The target is a MarR family winged helix-turn-helix transcriptional regulator from Actinomycetes.

Target sequence: MSRPGAPPAGTSGGEPPDRTPVARFEAGVSALVRWSESNHIRLAVARRSGCDLASSELRLLEHFDLVAPMRVSDVAECLHVDVSTVSIQLRRLRQERLVEGLPDGSDGRVTLVSITAEGRVVMARVRAARRELLGEVFAQLPAAELEQAARVLLLVQQHMLGDARRTGG

Starting minibinder sequence: MTEEQKAEVKRLAEELKRLYRKMRASGGKDKDRYRKQANKVWIKVYAVFQAAQAAGDDVSDYVDGVKALVE

A model of the two together, with the target as the first chain:
Amino acid sequence: MSRPGAPPAGTSGGEPPDRTPVARFEAGVSALVRWSESNHIRLAVARRSGCDLASSELRLLEHFDLVAPMRVSDVAECLHVDVSTVSIQLRRLRQERLVEGLPDGSDGRVTLVSITAEGRVVMARVRAARRELLGEVFAQLPAAELEQAARVLLLVQQHMLGDARRTGG
Amino acid sequence: MTEEQKAEVKRLAEELKRLYRKMRASGGKDKDRYRKQANKVWIKVYAVFQAAQAAGDDVSDYVDGVKALVE
């Protein structure tokens, strides 16, 4: 079975998935990532939440909402982006008081970034908006089917965390 | 969150607790090493929470619990 040089590489929306379950899962994950980053979803969330942060700024704020304070350089490493990119994204978050700087205690030139109470309120609004949007998308879907999808995602994470347990020990 | 996710978060949180304790008791290169190790564990914790949130789960109590354990 030969594959021509033309896609389905990067399978765009609307193209039928490969027949193997792994290929279909990969295609679905890729589509979900594109969907979540699309302008219309960002605008729908912004409309419902009152938050007009760009997707990259929201992802960064969500990071600080879910994890302890970190140095800018450590955040950049965790997110696999340049420190300069993280610094630019942090500028707006700081201007809006959604994050703040904390001293590292041991080095006056090192600042930890931490979410503020206001930042948590903004993230709560964004999450509520996302939940409402997902509720609309899945309005006709039985809850058991949604739970089954979540279970599949958990299996992926168990393998990733299993590998991490061996290495991070 | 599923029971499997809850158990994994609990395991990772205990690992974070140990690493933060060591980090706070250390200086210099040892402190940096423990900090980097804790960051790797946070990536795993973040991934569990992010997947649960993307599936529509509310993880806020668990997030607060993990942050409190490393305090």

Every structure and every effect described here comes from computer prediction, not from measurement.

## F49I

Binder F49, on helix 2, rests against target L66. How does F49I compare with the starting design?

It probably underperforms, so F49 stays. No reliable complex is predicted, which leaves the cause uncertain, but the shorter, branched isoleucine may cover the target leucine less well than an aromatic ring does.

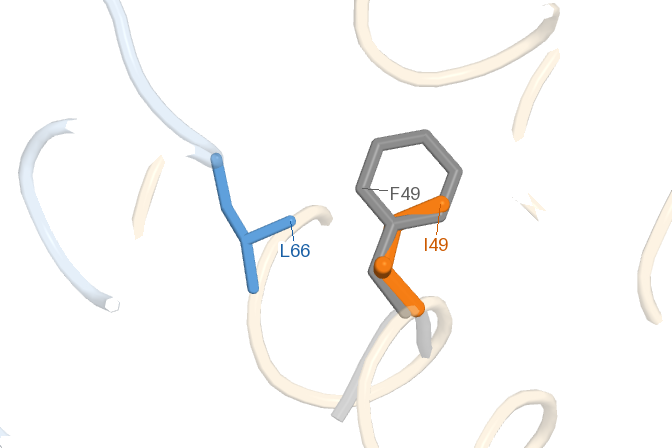
F49I overlaid on the earlier pose beside target L66, with the old side chain gray, the new one orange and the target blue. In every panel, a dashed line is a polar contact in that particular model; the description keeps to bonds found in a majority of the models.

## A47W

Binder A47, also on helix 2, only grazes target Q157. Were the binder to carry A47W, how would it fare?

Likely better, and this candidate becomes the best design so far. The tryptophan lies against target M160, suggesting that its large ring reaches a nonpolar surface that alanine leaves uncovered.

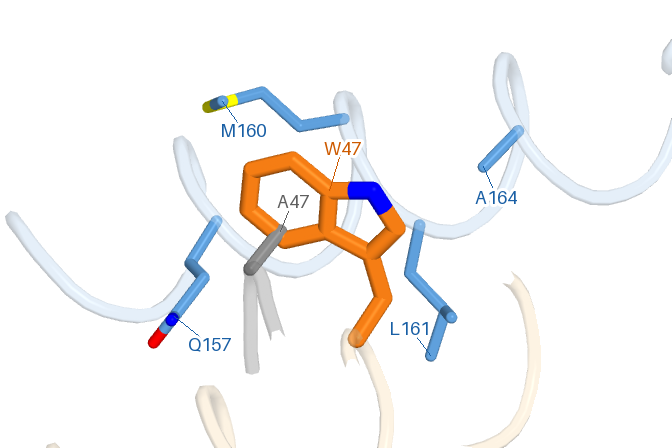
A47W with target Q157, M160, L161 and A164.

## E8I+V63K+K67M

Binder E8 touches target R165. On helix 3, V63 meets target L66, while K67 touches target V67 and A68 and hydrogen-bonds to the backbone of F64, D65 and V67. Is binding tighter, looser or the same with E8I+V63K+K67M?

Much tighter, by prediction, and all three substitutions are carried forward. K63 takes over the backbone hydrogen bonds and lies along target D65, L66 and V67, despite the like charge of target R120 nearby. M67 settles against target A68 and P69, while I8 only brushes target A164 and R165. Elsewhere, binder W47 gains contact with target Q157 and L161, and binder Q53 with target R127. Position 63 may be a better place for the lysine, but no single substitution can be given the credit.

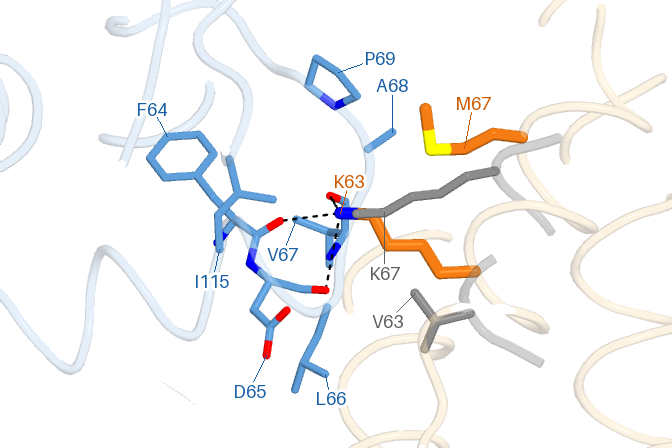
V63K+K67M with target F64, D65, L66, V67, A68, P69 and I115.

## Y46F+Q50E+K63F

Binder Y46 hydrogen-bonds to target E62 and touches L66, binder Q50 skims target E62, L66 and Q157, and K63 holds the target backbone. How does Y46F+Q50E+K63F compare with the best design so far?

It probably falls far short and is dropped. The complex cannot be modelled with confidence. The phenylalanines lack the hydrogen-bonding groups they replace, and E50 may repel target E62, but this candidate cannot separate those effects.

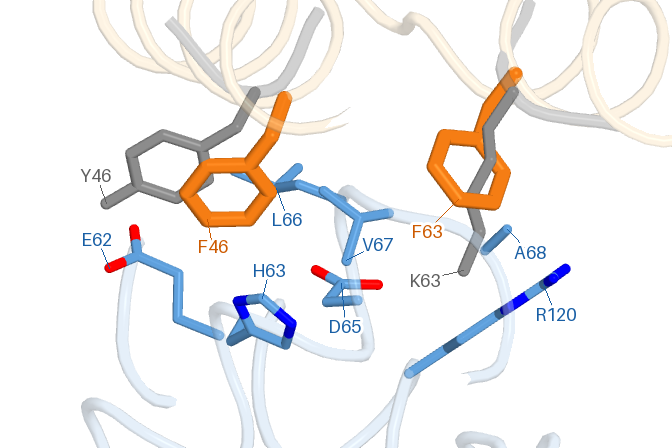
Y46F+K63F overlaid on the earlier pose with target E62, H63, D65, L66, V67, A68 and R120.

## E4Q+F49Q+A51G

Binder E4 and A51 lightly touch target R165 and Q157, respectively, and F49 covers target L66. How would a binder carrying E4Q+F49Q+A51G fare?

Likely much worse, so none of these is kept. Q49 still meets target L66, G51 grazes target L154 and Q157, and Q4 has no lasting partner. Binder Y46 loses its hold on target E62, and binder Q53 loses a backbone hydrogen bond to target R131. A polar side chain against leucine and a helix-weakening glycine could both contribute.

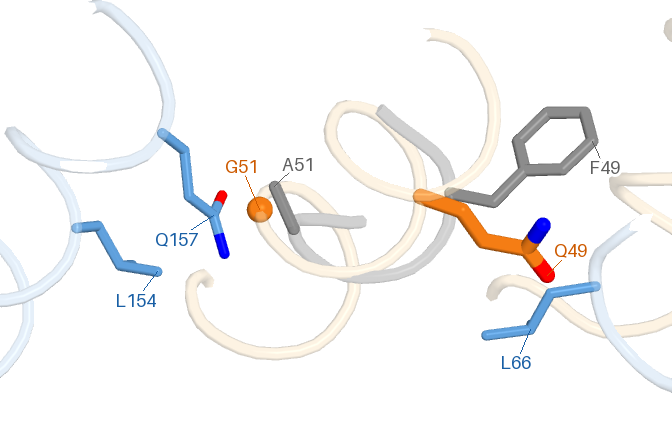
F49Q+A51G with target L66, L154 and Q157.

## A51S

Binder A51 sits just within reach of target Q157. Does A51S make binding tighter, looser or no different?

Looser, according to the prediction, so alanine stays. Serine presses against Q157 and hydrogen-bonds to it, but binder K36, Y46 and F49 lose their packing with target E77, E62 and L66, respectively. The new bond may come at the price of a poorer fit along helix 2.

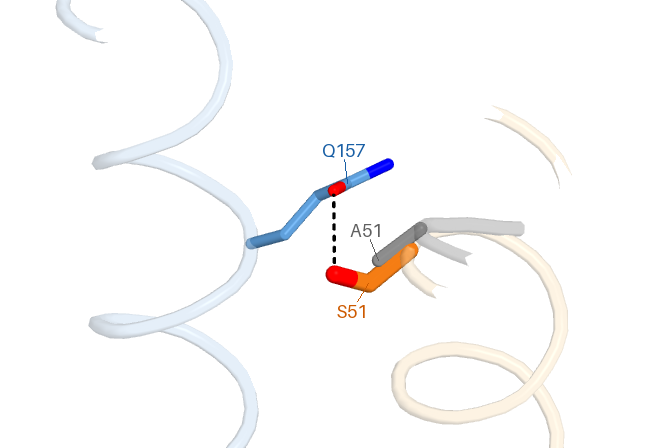
A51S with target Q157.

## W47Y

Binder W47 spans target Q157, M160 and L161. How does W47Y affect the design?

It probably underperforms the best design so far, and tryptophan is retained. Tyrosine keeps M160 and L161 but gives up Q157, and binder Y46 loses its hydrogen bond and packing with target E62. The broader tryptophan ring seems to fit this stretch of target helix more fully.

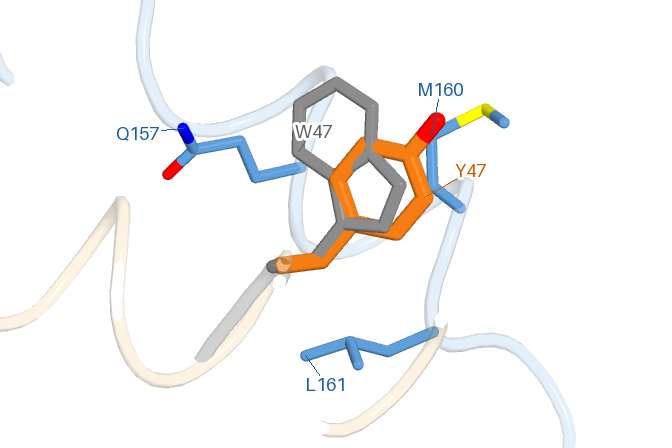
W47Y with target Q157, M160 and L161.

## G56Q

G56, in a binder loop, makes glancing contact with target R131. Were the binder to carry G56Q, how would it do?

Likely worse, so glycine remains. Glutamine finds no stable partner on the target. Binder K44 gains contact with target L161, while binder K36 loses its packing with target E77. These shifts do not clearly explain the result, though the loop may need glycine's backbone freedom.

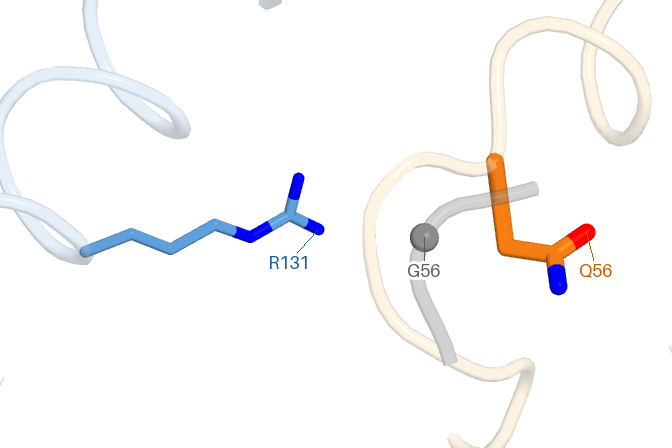
G56Q with target R131.

## Q53A

Binder Q53, on helix 2, leans on target R127 and hydrogen-bonds to it, while its backbone bonds to target R131. What is the verdict on Q53A: tighter, looser or the same?

Binding is predicted to be tighter, and Q53A joins the best design so far. Alanine still touches R127, the backbone bond to R131 now comes from binder A54, and binder Q50 packs against target L66. A smaller side chain may let the helix settle more snugly, outweighing the lost bond to R127.

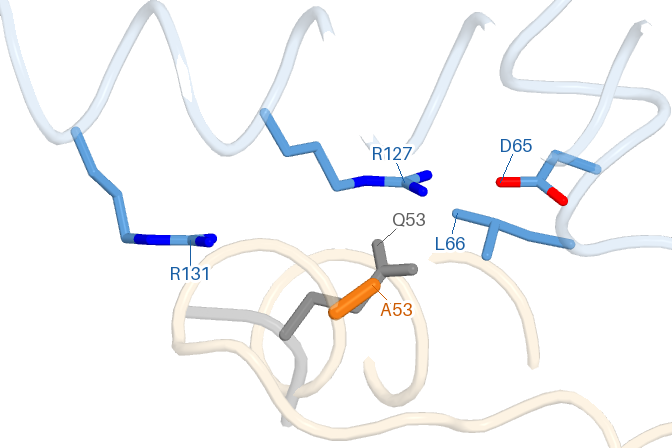
Q53A with target D65, L66, R127 and R131.

## R35Q

Binder R35, on helix 2, forms a salt bridge with target D74 and lies against target R71 despite their like charges. How does R35Q measure up?

It probably underperforms by a wide margin and is set aside. No dependable binding arrangement emerges. Neutral glutamine removes any repulsion from R71, but losing the salt bridge may matter more.

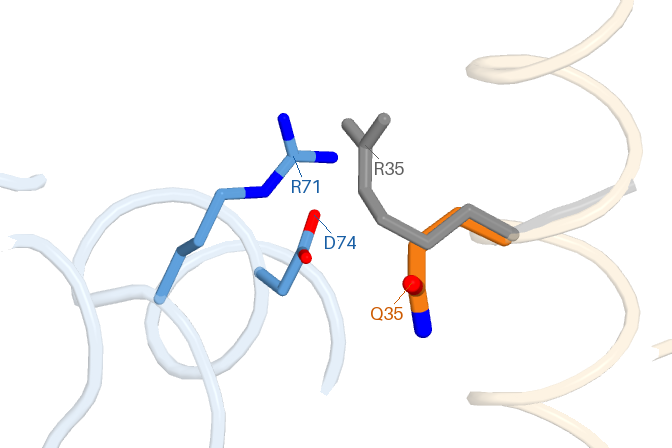
R35Q with target R71 and D74.

## R35K

How would the binder fare with R35K, which puts another positive side chain where arginine meets target R71 and D74?

Likely far worse, so R35 stays. The binder's placement is again uncertain. Since neither glutamine nor lysine stands in for arginine, charge alone seems insufficient. Arginine's reach and flat guanidinium group may be what lets it pair with D74 while resting on R71.

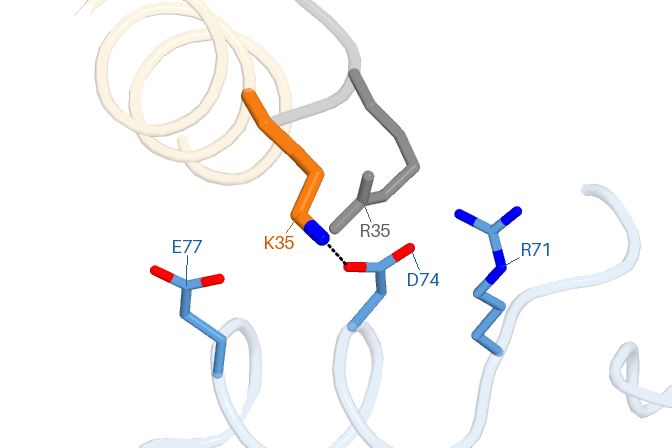
R35K with target R71, D74 and E77.

## L12T

Binder L12, on helix 1, sits against target A164. Should L12T tighten binding, loosen it or leave it alone?

It is expected to loosen it greatly, and leucine is kept. There is no trustworthy complex to inspect. Threonine is shorter, more polar and less suited to a helix, so it could weaken either this contact or the binder's own fold.

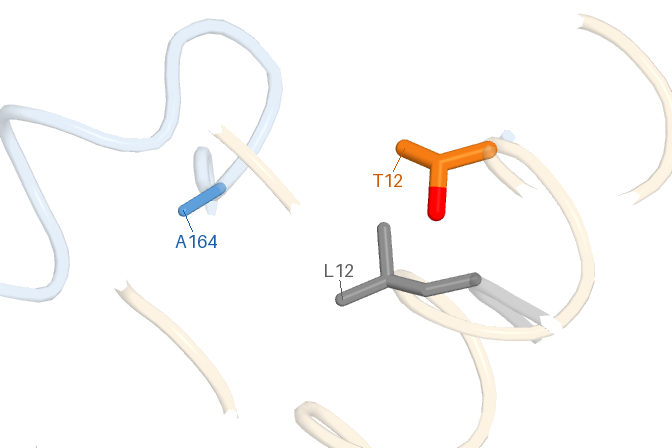
L12T with target A164.

## K63Q

Binder K63 hydrogen-bonds to the backbone of target F64, D65 and V67 and lies along L66 and V67. How does K63Q compare?

It probably performs far below the best design so far and is discarded. Glutamine keeps only the bond to the D65 backbone. A target helix ends here, and its exposed carbonyl oxygens plausibly suit lysine's positive tip better than a neutral amide.

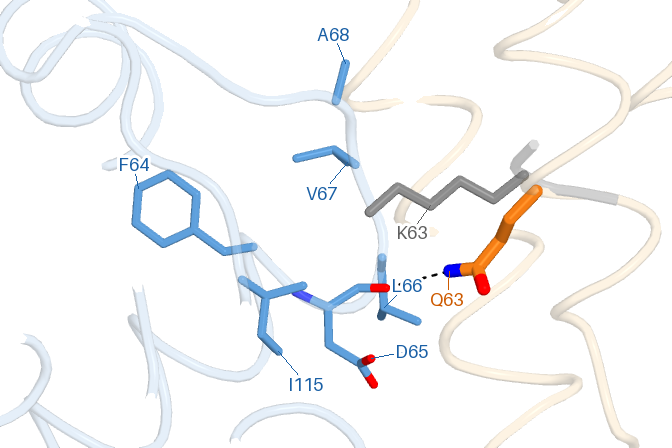
K63Q with target F64, D65, L66, V67, A68 and I115.

## S60E

Binder S60, on helix 3, just brushes target R120. Were the binder to carry S60E, how would it fare?

Likely much worse, so serine remains. The prediction settles on no clear complex, leaving the reason open. Glutamate might seem a natural partner for R120, but it adds bulk and could bring negative charge near target D65.

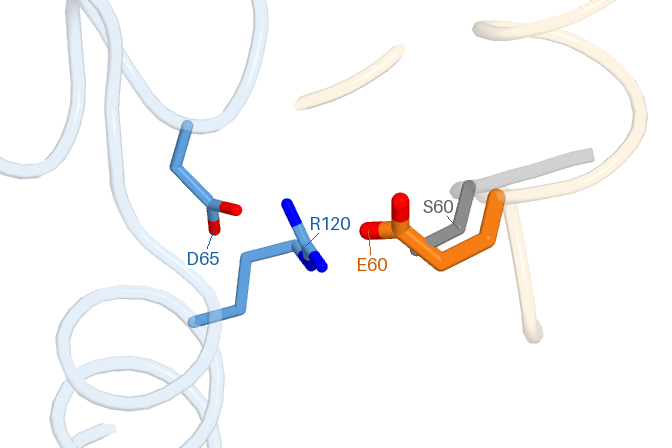
S60E overlaid on the earlier pose with target D65 and R120.

## E4A+E15F+S60D

On binder helix 1, E4 now forms a salt bridge with target R165, while E15 has no consistent target contact. Binder S60 skims target R120. Is binding tighter, looser or unchanged with E4A+E15F+S60D?

It is computed to be far looser, and the candidate is dropped. Its position on the target is unresolved. Alanine cannot make the salt bridge, and position 60 again turns acidic, but neither effect can be separated from that of E15F.

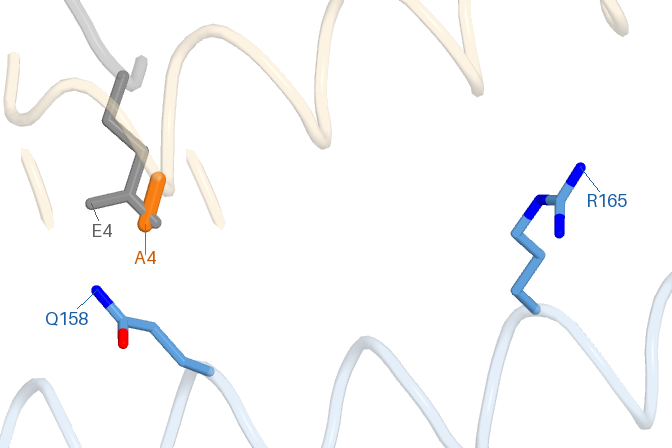
E4A with target Q158 and R165.

## K63F

Binder K63 grips the target backbone at F64, D65 and V67. What does K63F do on its own?

It probably underperforms severely, so lysine stays. No convincing complex is found. A phenyl ring cannot donate hydrogen bonds, and together with K63Q this suggests that the site wants a flexible, positively charged donor. K63F could by itself account for the earlier result with Y46F+Q50E+K63F.

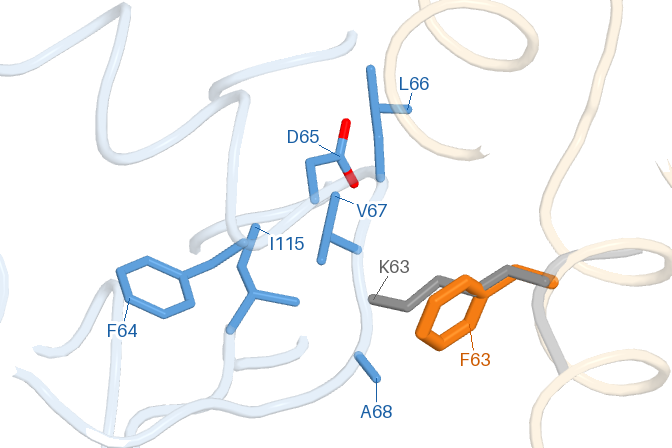
K63F overlaid on the earlier pose with target F64, D65, L66, V67, A68 and I115.

## R11Y+A54E+G56E

Binder R11 hydrogen-bonds to the backbone of target A164 and R165. The backbone of binder A54 bonds to target R131, which binder G56 grazes. How would R11Y+A54E+G56E fare?

Likely far worse, and none of these is adopted. The modelled complex is too uncertain to show new contacts. Losing arginine's hydrogen bonds, crowding R131 and restricting the loop are all possible causes.

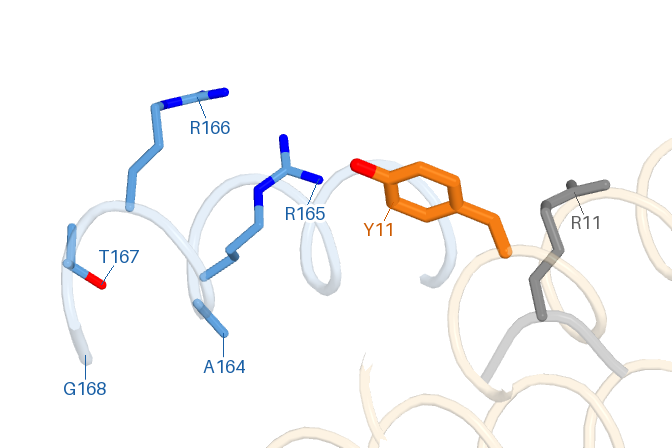
R11Y with target A164, R165, R166, T167 and G168.

## R35W

Binder R35 pairs with target D74 and rests on target R71. Does R35W give tighter, looser or equal binding?

Much looser binding is predicted, so arginine is retained. The candidate cannot be placed reliably. Tryptophan offers a flat face without a charge, as lysine offers a charge without a flat face, which suggests that this site needs both.

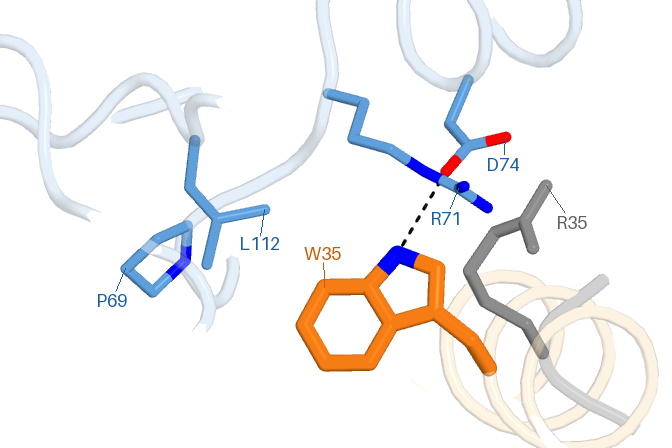
R35W with target P69, R71, D74 and L112.

## The resulting design

Which design comes out best overall?

It is the one carrying E8I+A47W+Q53A+V63K+K67M, which has a confidently modelled interface and is predicted to bind far better than the starting design.

Final sequence: MTEEQKAIVKRLAEELKRLYRKMRASGGKDKDRYRKQANKVWIKVYWVFQAAAAAGDDVSDYKDGVMALVE

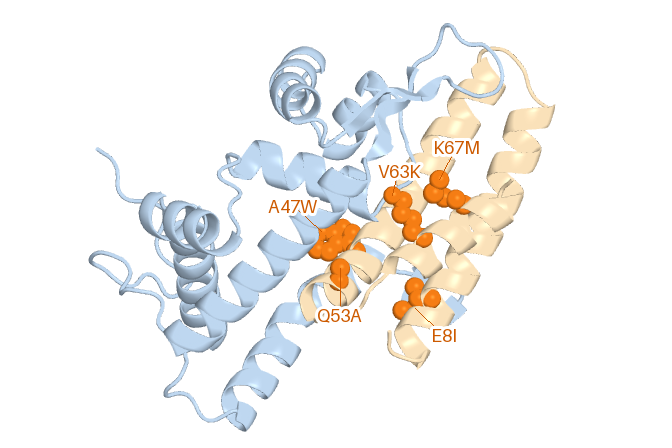
The final complex, with the target pale blue, the binder pale orange and the side chains that differ from the start as orange spheres.

What does this target want from a binder?

The predictions most strongly favor arginine at binder position 35, beside target R71 and D74, lysine at 63, against the target backbone at F64, D65 and V67, and leucine at 12, on target A164. They also favor tryptophan at 47 across target Q157, M160 and L161, phenylalanine at 49 on target L66, alanine at 51 and 53, and glycine at 56.

Other modelled contacts are not tested individually. Binder W42, I43, V48 and M67 supply nonpolar packing, Y46 and N39 hydrogen-bond to target E62 and D74, and K36 pairs with target E77. Binder E4, I8 and R11 gather around target A164 and R165.

The predictions argue against replacing R35 or K63, against smaller side chains at 12, 47 and 49, and against an acidic residue at 60. They also caution against judging a substitution by one hydrogen bond: A51S adds one and fares worse, while Q53A gives one up and fares better.